# Side-chain swaps in an antibody against arsenate reductase

An aspartate on a helix near the C-terminus of a Bacteroidota arsenate reductase lay at the center of the site covered by this antibody Fv. All structures and binding changes described here were computed, not measured at the bench.

Target: MITLLHNPACSKSSCAMDYSLQFPGLAIQTRWYVQDPLSKTELQELVQKLQLPAREIVRITEKDFIAQFGTETLDEETYLDILVQQPQFLQRPILIDGNTAFIGRPPELILDYLSAKAQA

Starting Fv: VH: QVQLLESGGKLVKPGGSLRLSCAASGFTIGQSSMIWIRQAPGKGLEWISYILAIVDEIIYADSLMGRFTISRDNAKNSLYLQMNSLRTEDTAVYYCARKYYGDDEDDDDDIVYYHWGQGTLVTVSS VL: DIVMTQSPLSLPVTPGEPASISCRSSQSLLLSSGKNYLEWYLQKPGQSPQLLIYLASNRASGVPDRFSGSGSGTDFTLKISRVEAEDAGVYYCMQTLLVRVTFGGGTKVEIK

Backbone model:
Amino acid sequence: MITLLHNPACSKSSCAMDYSLQFPGLAIQTRWYVQDPLSKTELQELVQKLQLPAREIVRITEKDFIAQFGTETLDEETYLDILVQQPQFLQRPILIDGNTAFIGRPPELILDYLSAKAQA
Amino acid sequence: QVQLLESGGKLVKPGGSLRLSCAASGFTIGQSSMIWIRQAPGKGLEWISYILAIVDEIIYADSLMGRFTISRDNAKNSLYLQMNSLRTEDTAVYYCARKYYGDDEDDDDDIVYYHWGQGTLVTVSS
Amino acid sequence: DIVMTQSPLSLPVTPGEPASISCRSSQSLLLSSGKNYLEWYLQKPGQSPQLLIYLASNRASGVPDRFSGSGSGTDFTLKISRVEAEDAGVYYCMQTLLVRVTFGGGTKVEIK
Repeated sequence: MITLLHNPACSKSSCAMDYSLQFPGLAIQTRWYVQDPLSKTELQELVQKLQLPAREIVRITEKDFIAQFGTETLDEETYLDILVQQPQFLQRPILIDGNTAFIGRPPELILDYLSAKAQA
Repeated sequence: QVQLLESGGKLVKPGGSLRLSCAASGFTIGQSSMIWIRQAPGKGLEWISYILAIVDEIIYADSLMGRFTISRDNAKNSLYLQMNSLRTEDTAVYYCARKYYGDDEDDDDDIVYYHWGQGTLVTVSS
Repeated sequence: DIVMTQSPLSLPVTPGEPASISCRSSQSLLLSSGKNYLEWYLQKPGQSPQLLIYLASNRASGVPDRFSGSGSGTDFTLKISRVEAEDAGVYYCMQTLLVRVTFGGGTKVEIK
């Protein structure tokens, strides 16, 4: 089961949704993470699968983020707490497939992954 | 600056084995999708195998019948192609290539293309 | 697999004259983003393929502006506005929509 963390207000995330439609033989589910936010446990699991610091899954260059939190590096747990309370700051899109996860930026990373999986 | 250098091509007999190397510089090989492509003398270009960026998903051309294996060694920043049960029709120049994505976080540039190495010649002949 | 068909197979040109090469794909290379996943390459004798055009219409760095790519979906064209002697070689199109990349059969451009 492939899960796509999606925000329809984001053009890059919407591109990834369109790519998923090219491969109807794949079992792909979409999570609208603003309307259905990830728990702290889910975020901790995501960071572990991504093998990235929590800062990398936060939209730290977003104007509203900078206005609230500045530009200095925060603690790992602080980033996760921010995402629990304000899920709109989650970097997107994100693909999750079992123990594999990656940020789909550029969205061609998702296209290529789905293309490879469809050939299996 | 980005460079890909293939090596290990030589004359081998049918049925033999050979490992090609592709040394990468100027980028981290594990963060790029990498591809092997070959060109028989006087012929067109043929895709051989693909290993995806970030994840270990690998695909091969069906025509190879499981005789070739792609791998990468992130510590040496190198890509490999292990070729077994070589046939005369495997005679070709072998290229590695990197799929390049633009690094601009603003996503203003739609930059997606392949950067090629110089190739290494494999000759399979009695 | 996506089949790529180039025409012509051979294109003799006079220096200073325009040249045009066609590439057709067996399925659309256009996605909803507006991107066409097609590249054009020139391979000179004894050399690796050199990228000319990516995403159907973008010139790669260092490529002269006499080269232009156009087209969308299944039909693509590479144009050279004024052919120069160094433009001789074999031109290939390549689809990059699927990871199983496929190439056109090549167009040999010869200077008369």

HC and LC mark the antibody's heavy and light chains, each numbered sequentially; unprefixed residues belong to the target. The central aspartate, Asp112, began in a salt bridge with HC Lys99 and a hydrogen bond with HC Tyr101. Each variant was built on and compared with the template, the best design so far.

## 1. HC position 57

Swapping HC glutamate 57 to leucine in CDR-H2 was predicted to be beneficial. The glutamate had formed a salt bridge with Lys117; leucine gave that up but lay against Tyr113, Ala116 and Lys117. This helix face appeared to reward nonpolar coverage more than an exposed ion pair. The variant became the template.

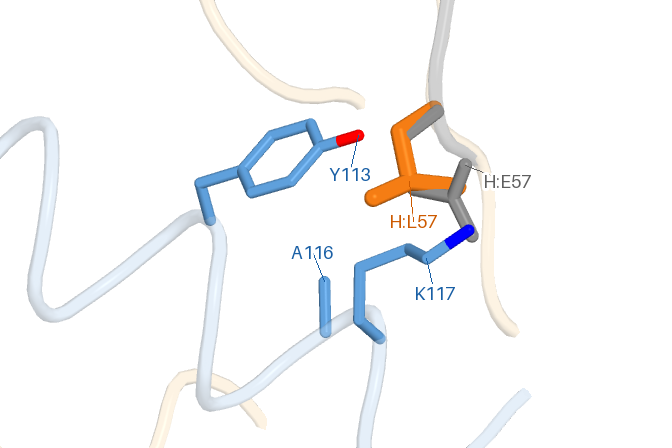
HC glutamate 57 (old, gray) to leucine (new, orange), with target Tyr113, Ala116 and Lys117 (blue). Each close-up shows one of several predicted models, with close polar atoms joined by dashes; the description keeps to bonds found in a majority of the models.

## 2. HC 50 and LC 32, 33, 100

Predicted binding was weaker with HC tyrosine 50 to aspartate, LC serine 32 to threonine, LC serine 33 to arginine and LC arginine 100 to leucine. LC Thr32 kept a hydrogen bond to Asp18, and LC Leu100 still touched Gln119. However, LC Arg33 approached the positive Lys12, so repulsion may have contributed.

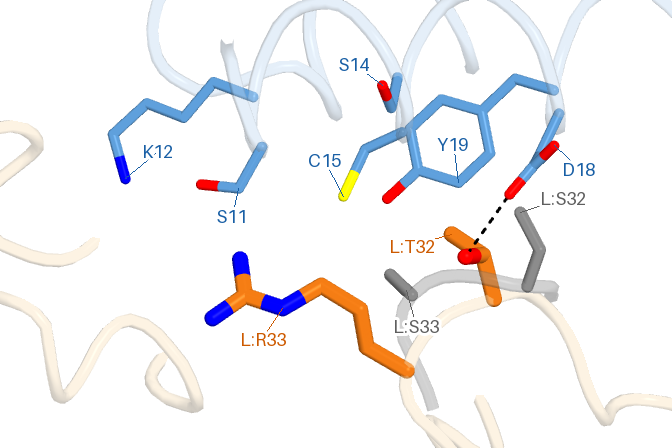
LC serine 32 to threonine and serine 33 to arginine, near Lys12, Cys15 and Asp18.

## 3. HC 32, 33 and LC 33

Together, HC serine 32 to histidine, HC serine 33 to asparagine and LC serine 33 to phenylalanine were predicted to be neutral. HC Asn33 added a hydrogen bond to Asp112, and LC Phe33 reached Ser11 and Cys15. Losses elsewhere, including HC Leu52's contact with Asp112, may have offset these gains. The template was unchanged.

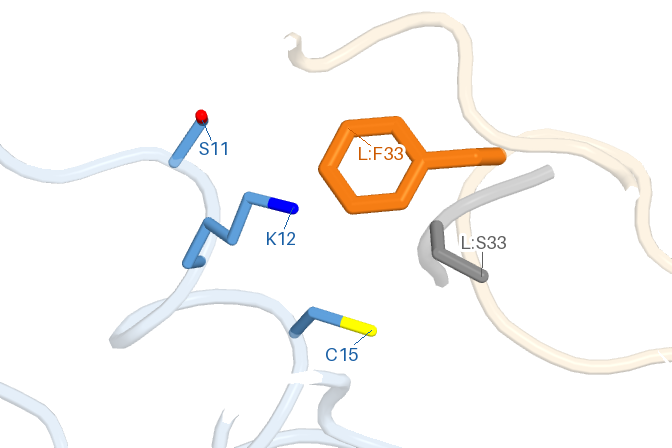
LC serine 33 to phenylalanine, with Ser11, Lys12 and Cys15.

## 4. HC 102 and LC 35, 37

Combining HC glycine 102 to phenylalanine, LC lysine 35 to serine and LC tyrosine 37 to isoleucine was expected to reduce affinity sharply. No reliable complex emerged. In the template, LC Lys35 formed a salt bridge with Glu108 and LC Tyr37 hydrogen-bonded to it; removing both probably left that carboxylate poorly partnered.

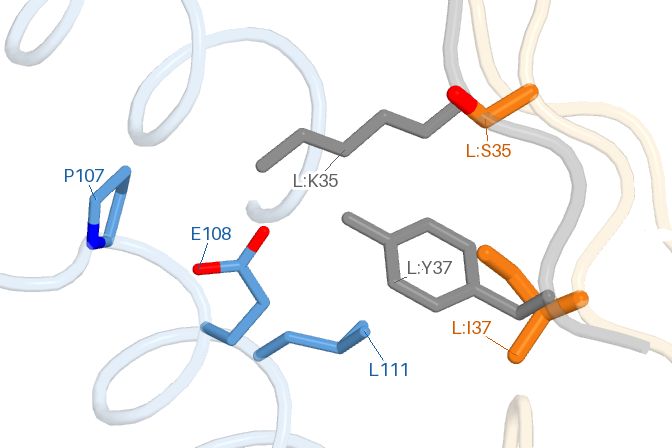
LC tyrosine 37 to isoleucine and lysine 35 to serine, near Pro107, Glu108 and Leu111.

## 5. HC position 112

HC valine 112 to leucine left predicted binding essentially unchanged. Both side chains rested against Glu108, and the extra carbon found no new partner. The template kept valine.

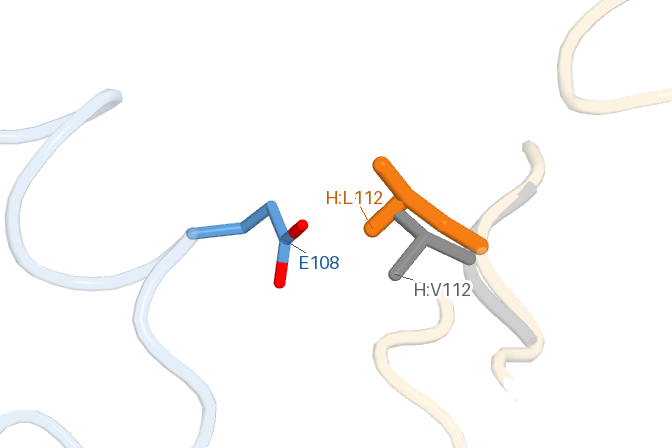
HC valine 112 to leucine, beside Glu108.

## 6. HC 52, 101 and LC 98

HC leucine 52 to glutamate, HC tyrosine 101 to glutamate and LC leucine 98 to tyrosine were predicted to be strongly deleterious as a set. The placement became uncertain. HC Leu52 had touched Asp112 and Tyr113, while HC Tyr101 had covered Pro106, Glu108 and Leu109. Glutamates there would probably clash electrostatically with this acidic helix.

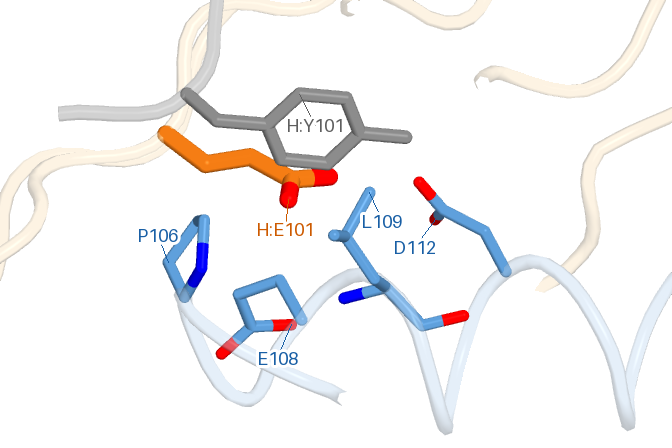
HC tyrosine 101 to glutamate, with Pro106, Glu108, Leu109 and Asp112.

## 7. HC 101 and LC 33, 37, 99

Much weaker binding was predicted for HC tyrosine 101 to phenylalanine, LC serine 33 to aspartate, LC tyrosine 37 to asparagine and LC valine 99 to isoleucine. No dependable binding mode was found. Both tyrosine hydroxyls, previously directed at Asp112 and Glu108, were gone, a plausible but unisolated cause.

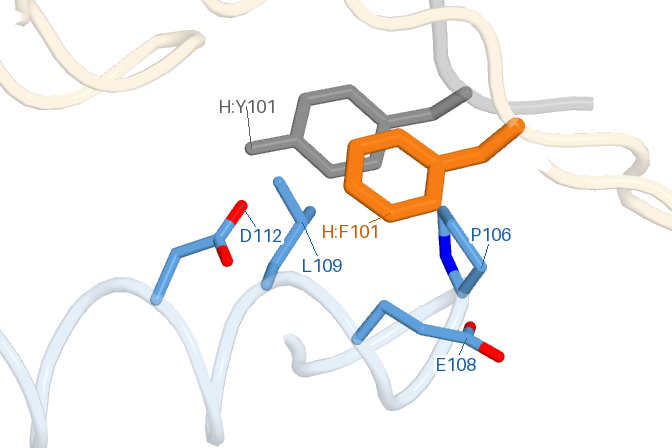
HC tyrosine 101 to phenylalanine, with Pro106, Glu108, Leu109 and Asp112.

## 8. HC 54, 107 and LC 27, 97

A variant carrying HC isoleucine 54 to glutamate, HC aspartate 107 to glutamine, LC glutamine 27 to glycine and LC leucine 97 to aspartate was expected to reduce affinity greatly. It could not be placed reliably. HC Ile54 had touched Phe102 and Leu109, and LC Leu97 had touched Leu111, surfaces likely ill suited to carboxylates.

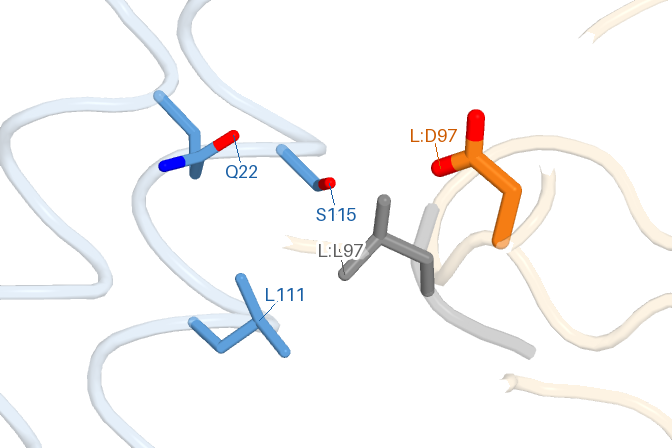
LC leucine 97 to aspartate, near Gln22, Leu111 and Ser115.

## 9. HC 101, 112 and LC 31, 99

Predicted binding fell steeply with HC tyrosine 101 to histidine, HC valine 112 to lysine, LC leucine 31 to valine and LC valine 99 to alanine. The complex was too uncertain to interpret. Shorter side chains may have loosened the template's fit: HC Tyr101 at Asp112, LC Leu31 at Leu111, and LC Val99 along Asp112, Ser115 and Ala116.

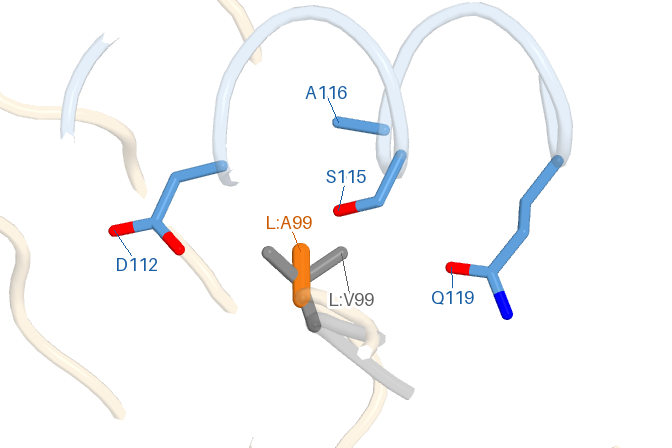
LC valine 99 to alanine, with Asp112, Ser115, Ala116 and Gln119.

## 10. HC 107 and LC 33, 97, 100

HC aspartate 107 to alanine, LC serine 33 to phenylalanine, LC leucine 97 to lysine and LC arginine 100 to histidine were together expected to enhance affinity. LC Lys97 traded contact with Leu111 for a hydrogen bond to Gln22, and LC His100 added one to Gln119. LC Phe33 again covered Ser11 and Cys15, while HC position 107 made no lasting contact either way. Pairing with the glutamine amides may have helped, though no swap was isolated. All four entered the template.

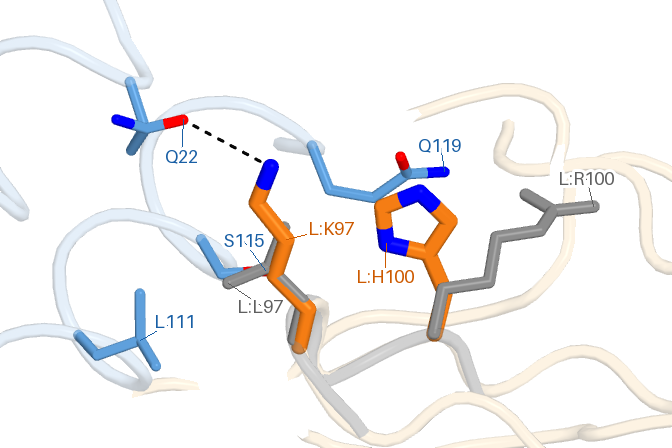
LC leucine 97 to lysine and arginine 100 to histidine, with Gln22, Leu111, Ser115 and Gln119.

## 11. HC 102 and LC 32, 35

The combination of HC glycine 102 to tryptophan, LC serine 32 to tryptophan and LC lysine 35 to tyrosine was predicted to be severely deleterious. LC Trp32 spread over Lys12, Cys15, Tyr19 and Pro107, but the serine's hydrogen bond to Asp18 and the lysine's salt bridge to Glu108 disappeared. Added bulk, and new HC Asp103 salt bridges to Lys12 and Arg105, apparently could not compensate.

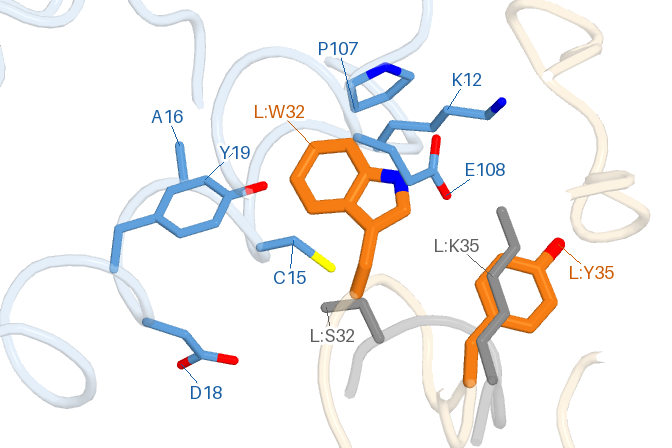
LC serine 32 to tryptophan and lysine 35 to tyrosine, near Cys15, Asp18, Tyr19 and Glu108.

## 12. HC 50, 109 and LC 32

With HC tyrosine 50 to arginine, HC aspartate 109 to tyrosine and LC serine 32 to tyrosine, predicted binding was weaker. HC Tyr109 reached Pro106, but HC Arg50 found no stable partner. LC Tyr32 lost the hydrogen bond to Asp18, and LC Tyr37 lost its bond to Tyr19, suggesting that the larger ring disturbed CDR-L1.

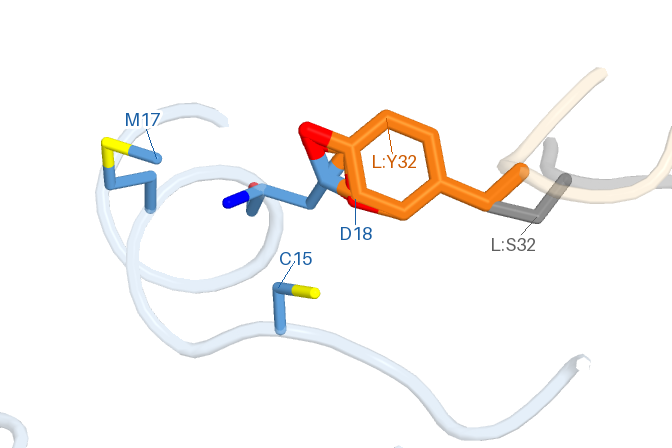
LC serine 32 to tyrosine, with Cys15, Met17 and Asp18.

## 13. HC 33, 52, 112

Stronger binding was predicted for HC serine 33 to asparagine, HC leucine 52 to phenylalanine and HC valine 112 to leucine. HC Phe52 gave up the leucine's contact with Ala116 but reached Phe102 and Leu109 while retaining Asp112 and Tyr113. HC Asn33 only grazed Leu109, and HC Leu112, earlier neutral alone, stayed on Glu108. Better filling of the hydrophobic patch was a likely explanation, although untested separately. All three were carried forward.

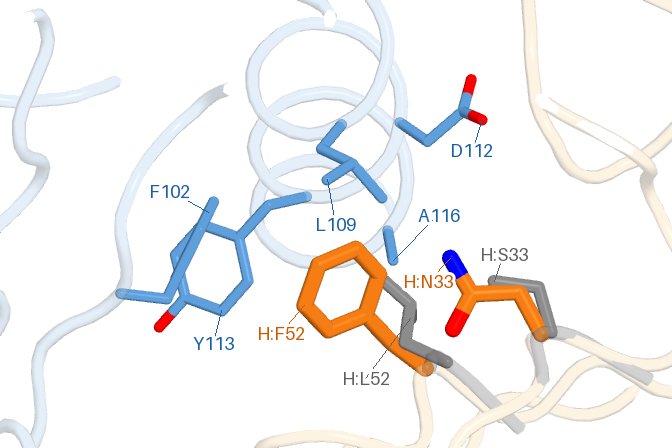
HC leucine 52 to phenylalanine and serine 33 to asparagine, with Phe102, Leu109, Asp112 and Tyr113.

## 14. HC 57 and LC 97, 99

Swapping HC leucine 57 to valine, LC lysine 97 to glutamine and LC valine 99 to arginine was expected to reduce affinity markedly. No trustworthy arrangement resulted. LC Val99 had sat close enough for a backbone hydrogen bond with Ser115, so arginine may have been too large there.

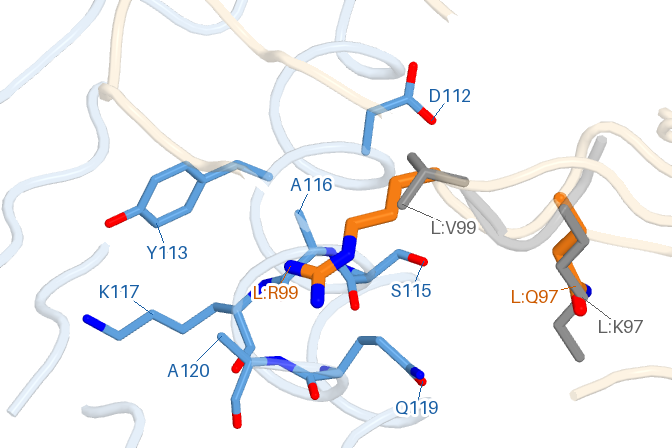
LC valine 99 to arginine and lysine 97 to glutamine, overlaid on the template's pose near Asp112, Ser115 and Ala116.

## 15. HC 54 and LC 31, 99

HC isoleucine 54 to tyrosine, LC leucine 31 to tyrosine and LC valine 99 to alanine gave much weaker predicted binding. LC Tyr31 kept the leucine's partners, but HC Tyr54 only brushed Phe102, which isoleucine had pressed against. LC Ala99 retained the backbone bond to Ser115 but lost its packing against Asp112 and Ser115. A looser fit may have been responsible.

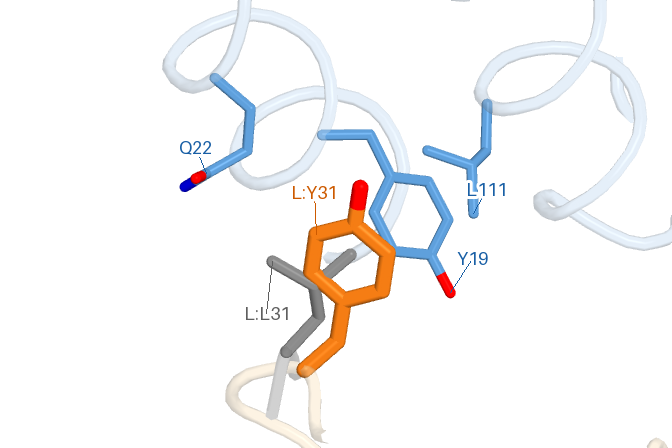
LC leucine 31 to tyrosine, with Tyr19, Gln22 and Leu111.

## 16. HC 52, 57, 112 and LC 97

A strongly deleterious effect was predicted for HC phenylalanine 52 to methionine, HC leucine 57 to tyrosine, HC leucine 112 to phenylalanine and LC lysine 97 to arginine. HC Met52 reached Ala116 but lost Phe102 and Leu109. The other swaps kept their partners, and HC Tyr57 added a hydrogen bond to Lys117. The contacts did not fully explain so large a drop.

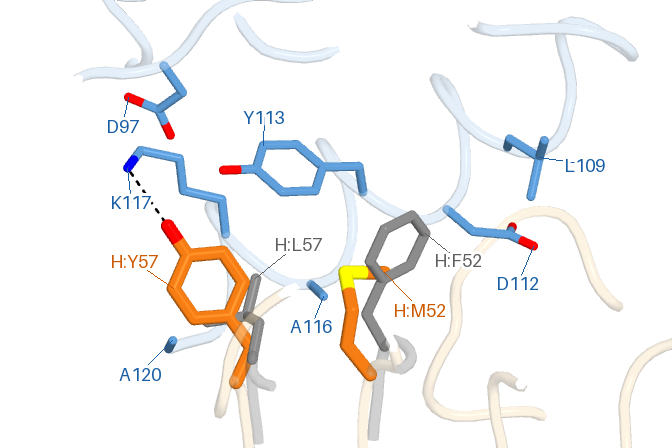
HC leucine 57 to tyrosine and phenylalanine 52 to methionine, near Leu109, Tyr113, Ala116 and Lys117.

## The resulting design

Variant 13, carrying the swaps of variants 1 and 10, was the best overall. It had a confidently modelled interface and far stronger predicted binding than the start.

Its sequence: VH: QVQLLESGGKLVKPGGSLRLSCAASGFTIGQSNMIWIRQAPGKGLEWISYIFAIVDLIIYADSLMGRFTISRDNAKNSLYLQMNSLRTEDTAVYYCARKYYGDDEDADDDILYYHWGQGTLVTVSS VL: DIVMTQSPLSLPVTPGEPASISCRSSQSLLLSFGKNYLEWYLQKPGQSPQLLIYLASNRASGVPDRFSGSGSGTDFTLKISRVEAEDAGVYYCMQTKLVHVTFGGGTKVEIK

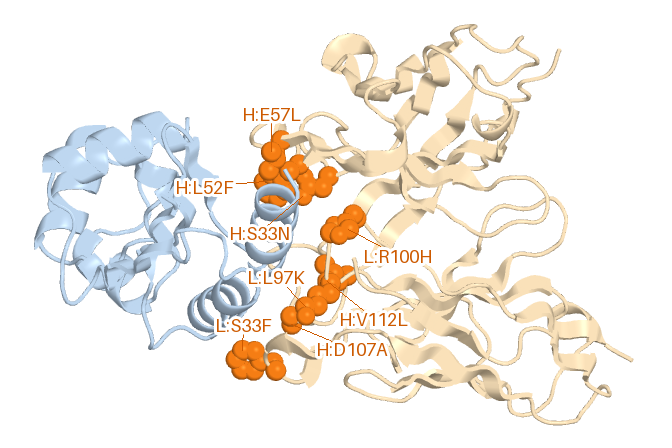
The whole complex, with the target pale blue, the antibody pale orange and side chains differing from the start as orange spheres.

## What the predictions favored

The predictions favored nonpolar coverage of Phe102, Leu109, Tyr113 and Ala116, with phenylalanine at HC 52, isoleucine at HC 54 and leucine at HC 57. Of these, only the leucine's benefit was isolated.

They also favored keeping partners for the helix's acids: HC Lys99 and HC Tyr101 for Asp112, and LC Lys35 and LC Tyr37 for Glu108. Valine suited LC 99 beside Ser115. At the rim, the best design used a small hydroxyl at LC 32 for Asp18, and hydrogen-bonding side chains at LC 97 and LC 100 for Gln22 and Gln119.

The changes to avoid, all inferred from combined swaps, were new carboxylates against the acidic helix or hydrophobic patch, positive charge at LC 33 near Lys12, large rings at LC 32, and replacement of HC Tyr101, LC Lys35, LC Tyr37 or LC Val99.